# Designing a minibinder against Caldisphaera chorismate mutase

The target is chorismate mutase from Caldisphaera.

Target sequence: MENSLEEIEKLRENIDEIDFQIIDLLNKRISICKEIGKVKFSKKIKVIDLKREKEVLDKAGNYRKIFENIIELCRKEQTDNMEKV

Starting binder sequence: NSDFEEEMEEVLEDFENAESYDEYFDVAEELYDLAEEVMLNGSEESYEEMSELIEELTESFEELAEEDPSDEAEIILFLFRTIRNYWRSWLASQ

Predicted structure:
Amino acid sequence: MENSLEEIEKLRENIDEIDFQIIDLLNKRISICKEIGKVKFSKKIKVIDLKREKEVLDKAGNYRKIFENIIELCRKEQTDNMEKV
Amino acid sequence: NSDFEEEMEEVLEDFENAESYDEYFDVAEELYDLAEEVMLNGSEESYEEMSELIEELTESFEELAEEDPSDEAEIILFLFRTIRNYWRSWLASQ
Repeated sequence: MENSLEEIEKLRENIDEIDFQIIDLLNKRISICKEIGKVKFSKKIKVIDLKREKEVLDKAGNYRKIFENIIELCRKEQTDNMEKV
Repeated sequence: NSDFEEEMEEVLEDFENAESYDEYFDVAEELYDLAEEVMLNGSEESYEEMSELIEELTESFEELAEEDPSDEAEIILFLFRTIRNYWRSWLASQ
């Protein structure tokens, strides 16, 4: 019984390492999305690119709902500038 | 009464006539492009009419996706909801 719990704990440590990498990649992705937003503003390009969003979601497979949330988070970070208070 | 009445009627007609997810995607692009034109050149009357159109099409597609679920339907629904959220945010800032 204790050996089975130790096996699970070791697997969870591996998951924790993977989760850290996922968080790091998400931060990098958001940073790039913010840079794209600045280019769109400066060149007067459409704020939303529906074709691009559809392409991302088409490729997401089983992770579509996760990528929907990622896209929405990126858009929120682009529009959440300064707190007005 | 609005400057965009014919364009709004065309988008609604294209939605009603759509028979594929590719056609619904084209409607979403038409709706978005029209929403941006109304942002730039519209009036309070056209803002109200644009709001009604966006809400109606989004709600109508929500019903379609609920009745016939698929990955494609969910993607198109996300696009309509994206347009609705963008419009609502812009309108609230006016």

The structures and the binding effects described here all come from computation; none of them was measured.

## Trial 1: Y32F

The first swap, Y32F, was made on the starting design, which served as the first template. With Y32F installed, the binder was predicted to be inferior, by a plain margin. Y32 sits on the binder's helix 2. In the template its ring lay against the target's K46, I48 and L50, and its side chain hydrogen-bonded to the backbone of V47 and I48, in the loop just before a target helix. F32 kept the contacts with I48 and L50 but had no hydroxyl, so the hydrogen bonds were gone. The binder's E36 picked up a salt bridge with K46, which evidently did not make up the difference. The likely reason is the lost polar contact with the loop. The template stayed as it was.

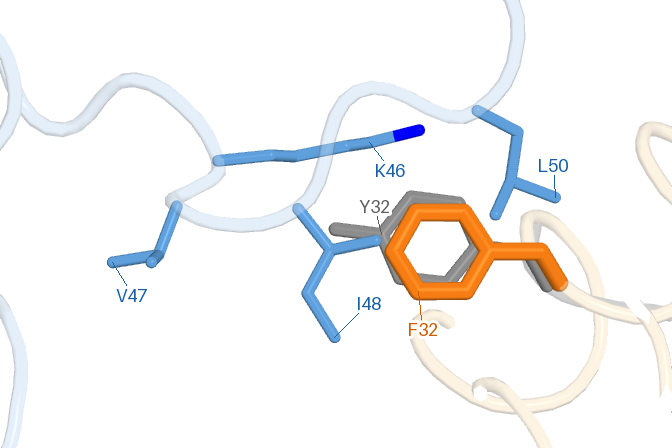
Close-up of Y32F with target residues K46, V47, I48 and L50; the old side chain is gray, the new one orange and the target's residues blue. Each close-up shows one of several predicted models, with close polar atoms joined by dashes; a bond that most other predictions lack is treated as absent in the text.

## Trial 2: A28M

With A28M in place, predicted binding to the target was about the same as for the template. A28 is also on helix 2, where its small methyl group only grazed the target's L50. Methionine is much longer and greasier, yet M28 made no more than the same marginal contact. Around it, the binder's L79 gained a contact with K54, while I75 lost one with K54 and F78 lost one with I71. A plausible reading is that extra hydrophobic bulk brings little when it does not settle against the target. The swap was not kept.

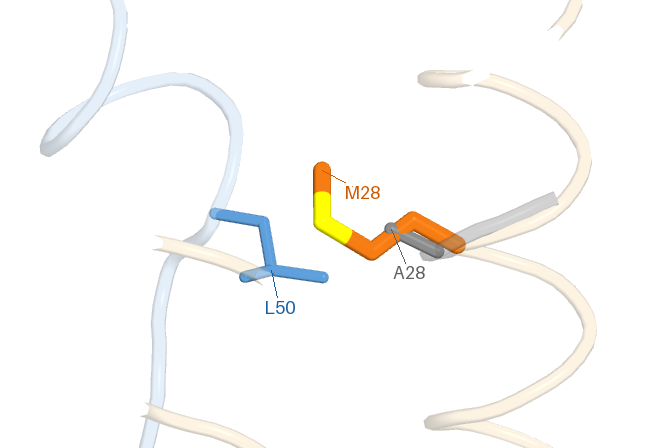
Close-up of A28M with target residue L50.

## Trial 3: S60R

S60R was evaluated for its effect on binding, and the computed call was neutral. S60 lies on helix 3 of the binder, and it had no lasting contact with the target. The swap replaced a small polar side chain with a long, positively charged one, but R60 found no partner on the target either. With no contact before or after, a flat result is what one would expect. The template was unchanged.

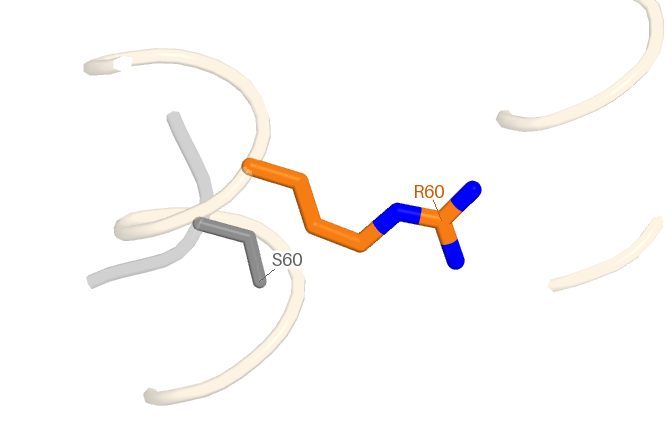
Close-up of S60R; no target residue is close enough to be drawn.

## Trial 4: F25G

The predicted outcome of F25G for engagement of the target was a loss, and a large one. F25, on helix 2, had laid its aromatic ring against the target's L50, K51 and K54, touching both a leucine and the carbon chains of two lysines. Glycine has no side chain, and all three contacts vanished. The binder's D22 formed a new salt bridge with K54, and L79 moved its contact from L50 to K54. Neither change offset the damage. The inference is that this spot depends on a large hydrophobic group, though glycine can also loosen a helix, and the contacts cannot separate the two effects. F25 remained in the template.

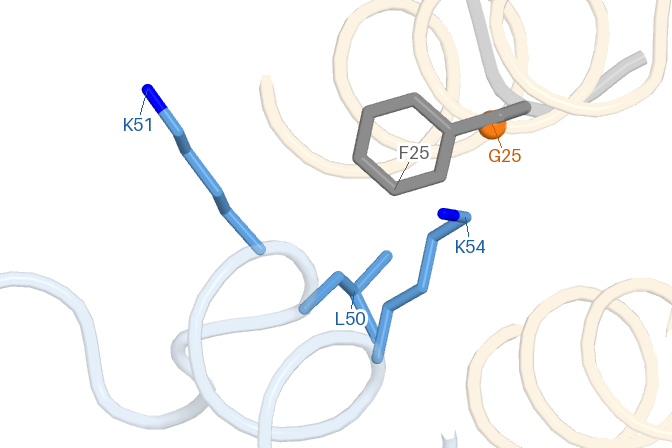
Close-up of F25G with target residues L50, K51 and K54.

## Trial 5: S20T

With S20T installed, the binder was predicted to be equivalent to the template. S20 sits in a loop of the binder, away from the target. Threonine keeps the hydroxyl and adds one methyl group, and T20 made no contact with the target, just as S20 had made none. So modest a change, so far from the interface, gives little reason to expect an effect. The template carried on with S20.

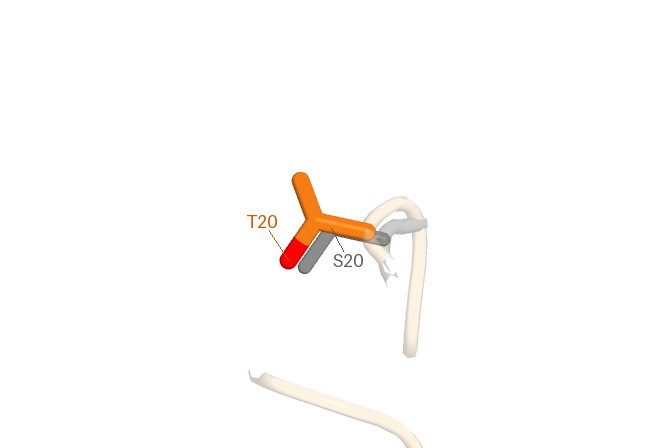
Close-up of S20T; no target residue is close enough to be drawn.

## Trial 6: L79N

With L79N in place, binding to the target was predicted to be far weaker than for the template. L79 is on helix 4, the other binder helix that faces the target, and it rested against the target's L50. N79 still touched L50, and the binder's T82 even gained a hydrogen bond to E53. A list of contacts alone would therefore miss the problem. The probable cause is polarity: asparagine's amide is a poor match for a leucine, and burying it there costs water contacts that L50 cannot replace. The template kept L79.

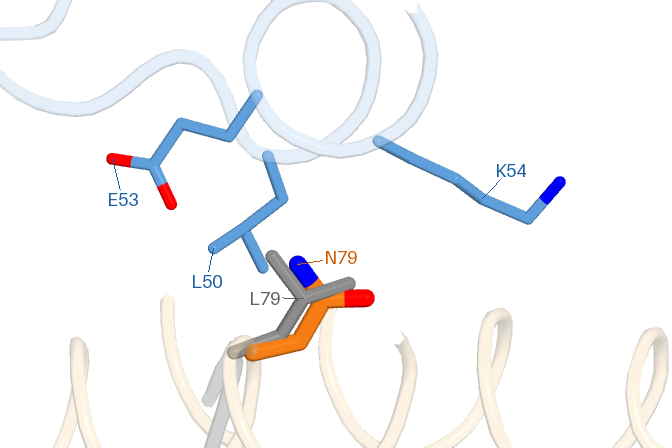
Close-up of L79N with target residues L50, E53 and K54.

## Trial 7: T82Q

T82Q was evaluated for its effect on binding to the target, and the predicted call was favorable. T82, on helix 4, had touched only I48 of the target. The longer Q82 gave up that contact and reached E53 and R75 instead, hydrogen-bonding to both. Nearby, the binder's Y86 gained a contact with T79 and E36 gained one with K46, while Y32 lost its contact with L50 and F78 its contact with E72. The gain probably reflects glutamine's reach and its amide, which can pair with an acidic and a basic residue alike. T82Q was carried forward, and the design containing it became the template.

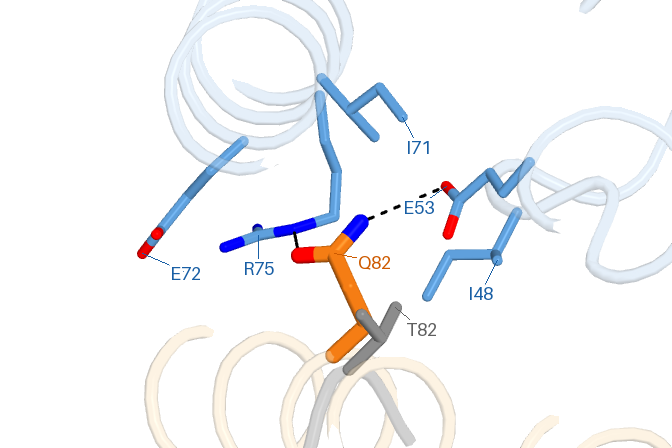
Close-up of T82Q with target residues I48, E53, I71, E72 and R75.

## Trial 8: E74G

The outcome of E74G for engagement of the target was, by prediction, no change. E74 is on helix 4, where it lay against the target's R64. G74 left only a faint brush with R64 and E68, and Q82 lost its packing against E53. Removing an acidic side chain beside an arginine might be expected to hurt, yet the predicted cost was negligible. One possible reason is that the binder's D71 already forms a salt bridge with R64, leaving E74 partly redundant. E74 stayed in the template.

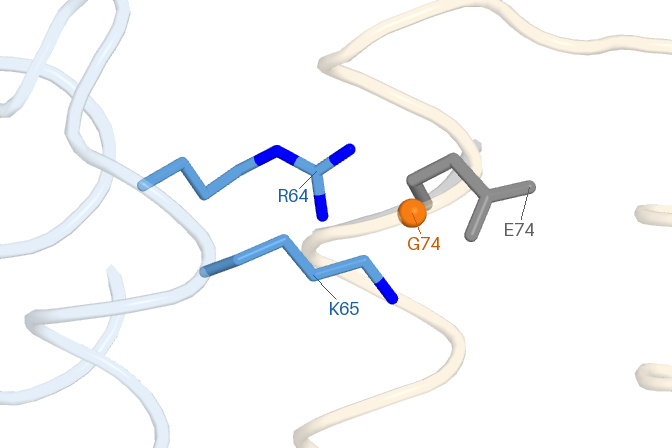
Close-up of E74G with target residues R64 and K65.

## Trial 9: Y32S

With Y32S installed, the binder was predicted to be inferior, again by a plain margin. In the current template, the binder's Y32 touched K46 and I48 and hydrogen-bonded to the backbone of V47 and I48. S32 retained a hydroxyl but no ring. It made a hydrogen bond to K46 and lost everything else at that position, and Q82's hydrogen bond to R75 went too. Read beside Y32F, which kept the ring and lost the hydroxyl, this suggests that the position uses both parts of tyrosine. Y32 was retained.

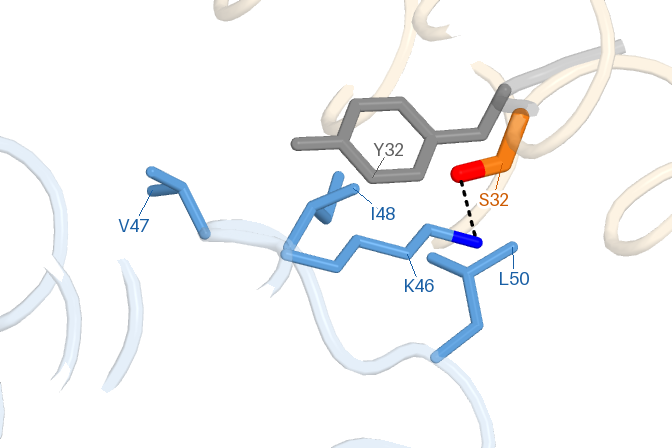
Close-up of Y32S with target residues K46, V47, I48 and L50.

## Trial 10: S89E

With S89E in place, binding to the target was predicted to be stronger than for the template. S89 lies near the end of helix 4 and had no lasting contact with the target. E89 is longer and negatively charged, and it formed a salt bridge with the target's R75. The natural inference is that an acidic side chain suits this spot because the target presents a basic one there. S89E was carried forward alongside T82Q, and the design with both became the template.

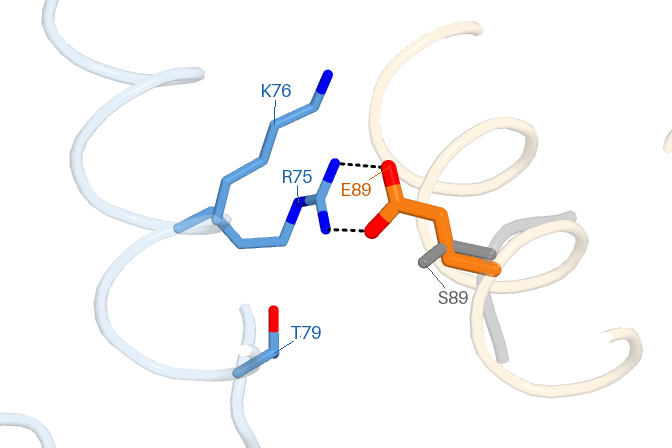
Close-up of S89E with target residues R75, K76 and T79.

## Trial 11: N85D

N85D was evaluated for its effect on binding to the target, and the predicted call was neutral. N85, on helix 4, sat at the fringe of the target's E72 and R75. The swap changed little in size but added a negative charge, which ended up close to E72, also negative. F78 regained a contact with E72. Repulsion from E72 may have cancelled any benefit from having R75 in the area, though the contacts do not settle the matter. N85 stayed.

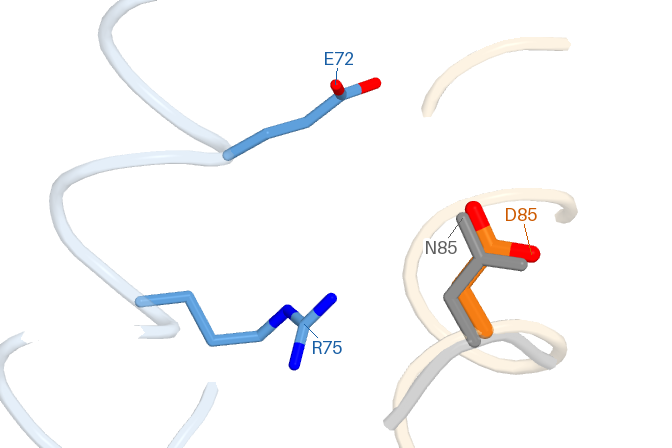
Close-up of N85D with target residues E72 and R75.

## Trial 12: E30Q

The outcome of E30Q for engagement of the target was predicted to be no change. E30 is on helix 2 but had no contact with the target. Glutamine is nearly the same size without the charge, and Q30 made no contact either. Losing a charge seems to matter little where no target residue is near enough to feel it strongly. The template was unaltered.

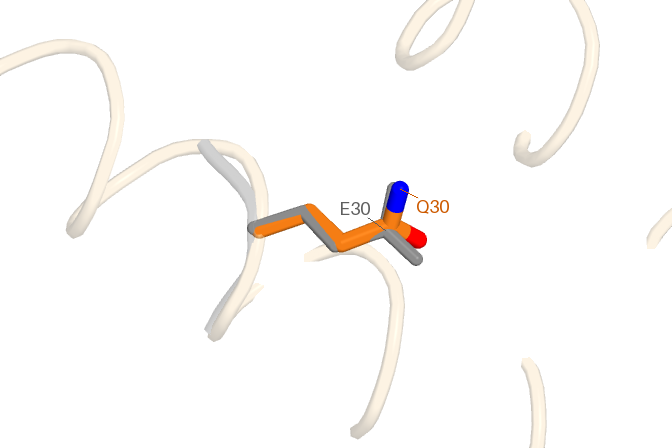
Close-up of E30Q; no target residue is close enough to be drawn.

## Trial 13: E74G

This swap had been tried before, but now the template also carried S89E. With E74G installed, the binder was once more predicted to be equivalent to the template. As before, the contact between the binder's E74 and the target's R64 shrank to a light touch on R64 and E68. This time Q82 kept its contacts. The repeat supports the earlier reading that E74 adds little beyond what D71 supplies. E74 was left in place.

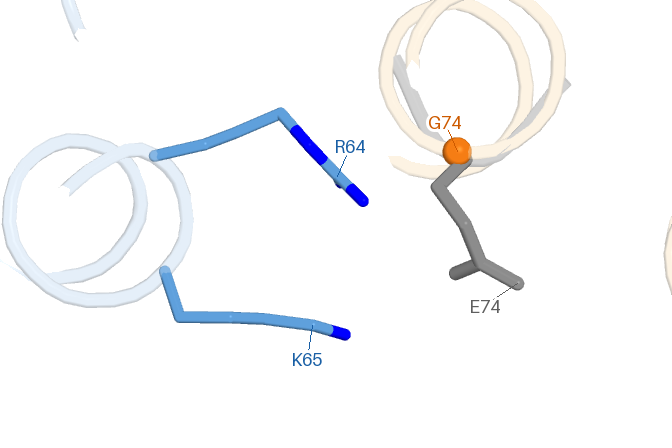
Close-up of E74G, on the later template, with target residues R64 and K65.

## Trial 14: E37D

With E37D in place, predicted binding was about the same as for the template. E37 is on helix 2 and did not contact the target. Aspartate keeps the negative charge on a shorter side chain, and D37 stayed clear of the target as well. Neither the charge nor the interface had changed, so the flat result is unsurprising. The template kept E37.

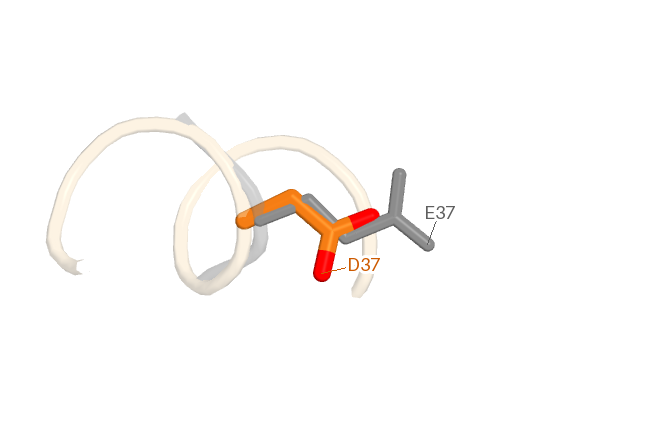
Close-up of E37D; no target residue is close enough to be drawn.

## Trial 15: E49A

E49A was evaluated for its effect on binding to the target, and the computed call was neutral. E49 belongs to helix 3 and had no target contact. Alanine removed both the charge and most of the side chain, and nothing at the interface shifted. The inference is that this residue plays no direct part in binding. E49 stayed in the template.

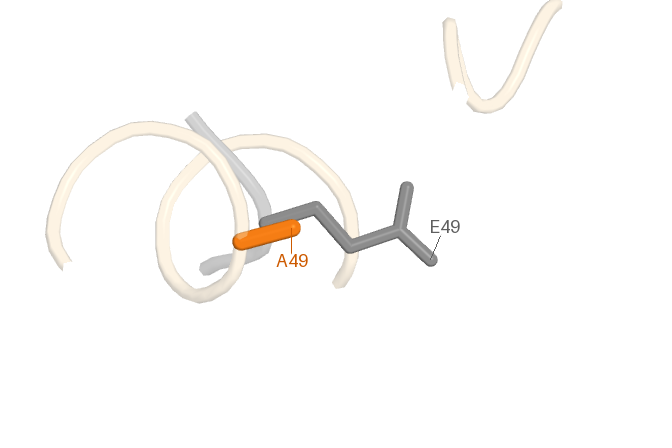
Close-up of E49A; no target residue is close enough to be drawn.

## Trial 16: E89R

The predicted outcome of E89R for engagement of the target was a loss, and a large one. The swap reversed the charge at position 89, where the template's E89 held a salt bridge with the target's R75. R89 instead formed a salt bridge with D80 and a hydrogen bond to T79, while Y86 lost its contacts with R75 and T79. The new partners did not compensate. Placing a positive side chain in a region with R75 and K76 probably introduced repulsion. E89 was kept.

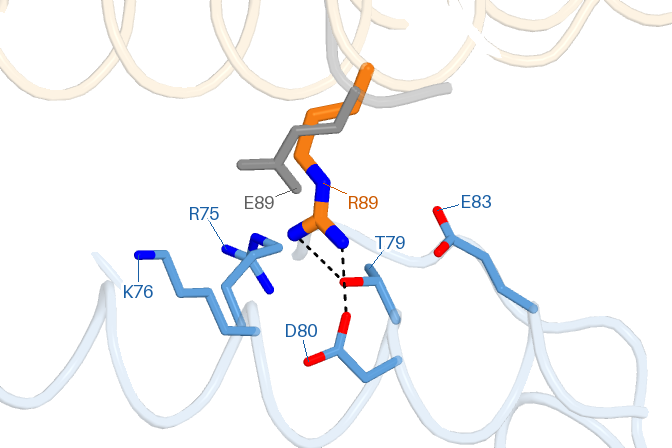
Close-up of E89R with target residues R75, K76, T79, D80 and E83.

## Trial 17: F61Y

With F61Y installed, the binder was predicted to be equivalent to the template. F61 is on helix 3, out of contact with the target. Tyrosine keeps the aromatic ring and adds a hydroxyl, but Y61 did not meet the target either. The hydroxyl that mattered at position 32 had no target partner here. The template remained the same.

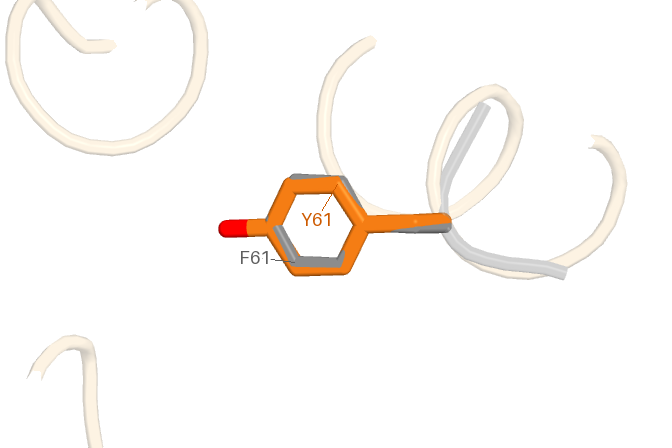
Close-up of F61Y; no target residue is close enough to be drawn.

## Trial 18: N1G

With N1G in place, binding to the target was predicted to be about the same as for the template. N1 is the binder's first residue, in a loop away from the interface. Removing its side chain took away no target contact, and G1 made none. The swap was not adopted.

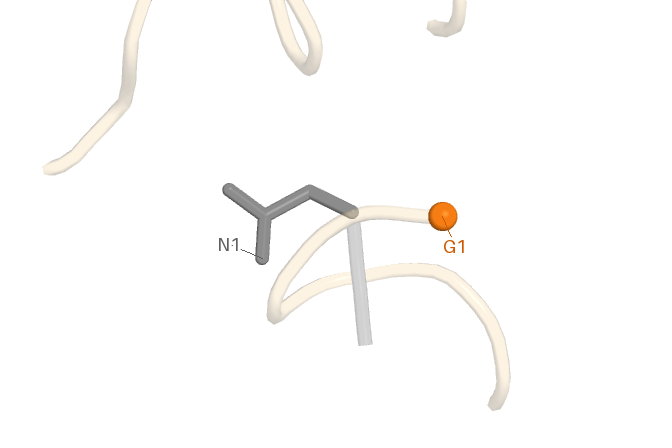
Close-up of N1G; no target residue is close enough to be drawn.

## The final design

The best design by prediction was the starting binder with T82Q + S89E, and it ranked better than the start.

Final binder sequence: NSDFEEEMEEVLEDFENAESYDEYFDVAEELYDLAEEVMLNGSEESYEEMSELIEELTESFEELAEEDPSDEAEIILFLFRQIRNYWREWLASQ

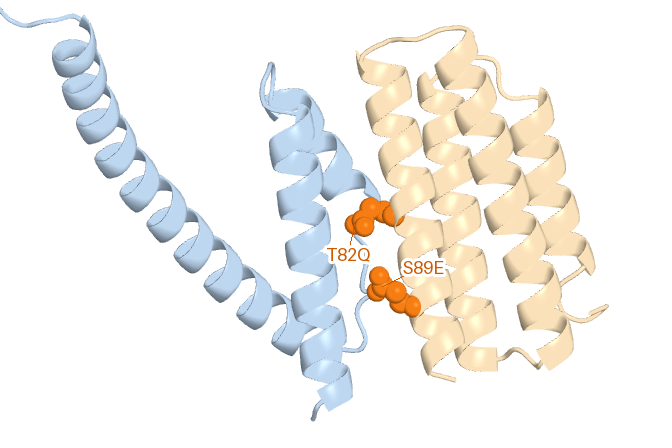
The whole final complex, with the target pale blue, the binder pale orange and the side chains that differ from the start shown as orange spheres.

## What this target wants from a binder

The predictions favor a binder that sets two helices, here helix 2 and helix 4, against the target's K46 to I48 loop and the helices beside it. Around the target's L50, they favor hydrophobic side chains: a large one at position 25, where glycine did badly, and leucine at 79, where asparagine did badly despite still touching L50. At position 32 they favor tyrosine, since neither phenylalanine nor serine matched its combination of ring and hydroxyl.

Around the target's E53 and R75, longer polar or charged side chains did well. Glutamine at 82 was predicted to beat threonine, and at 89 glutamate beat both serine and arginine. A positive charge at 89 is the clearest thing to avoid. Beside R64, D71 forms a salt bridge, but it was never varied, so its importance is only inferred; E74 looked dispensable.

Contact counts can mislead, as L79N and E89R showed: what matters is whether the chemistry fits the neighbor. Swaps at positions out of the target's reach, such as 20, 30, 37, 49, 60 and 61, were predicted to change little, so effort is better spent where a new side chain can meet a suitable partner.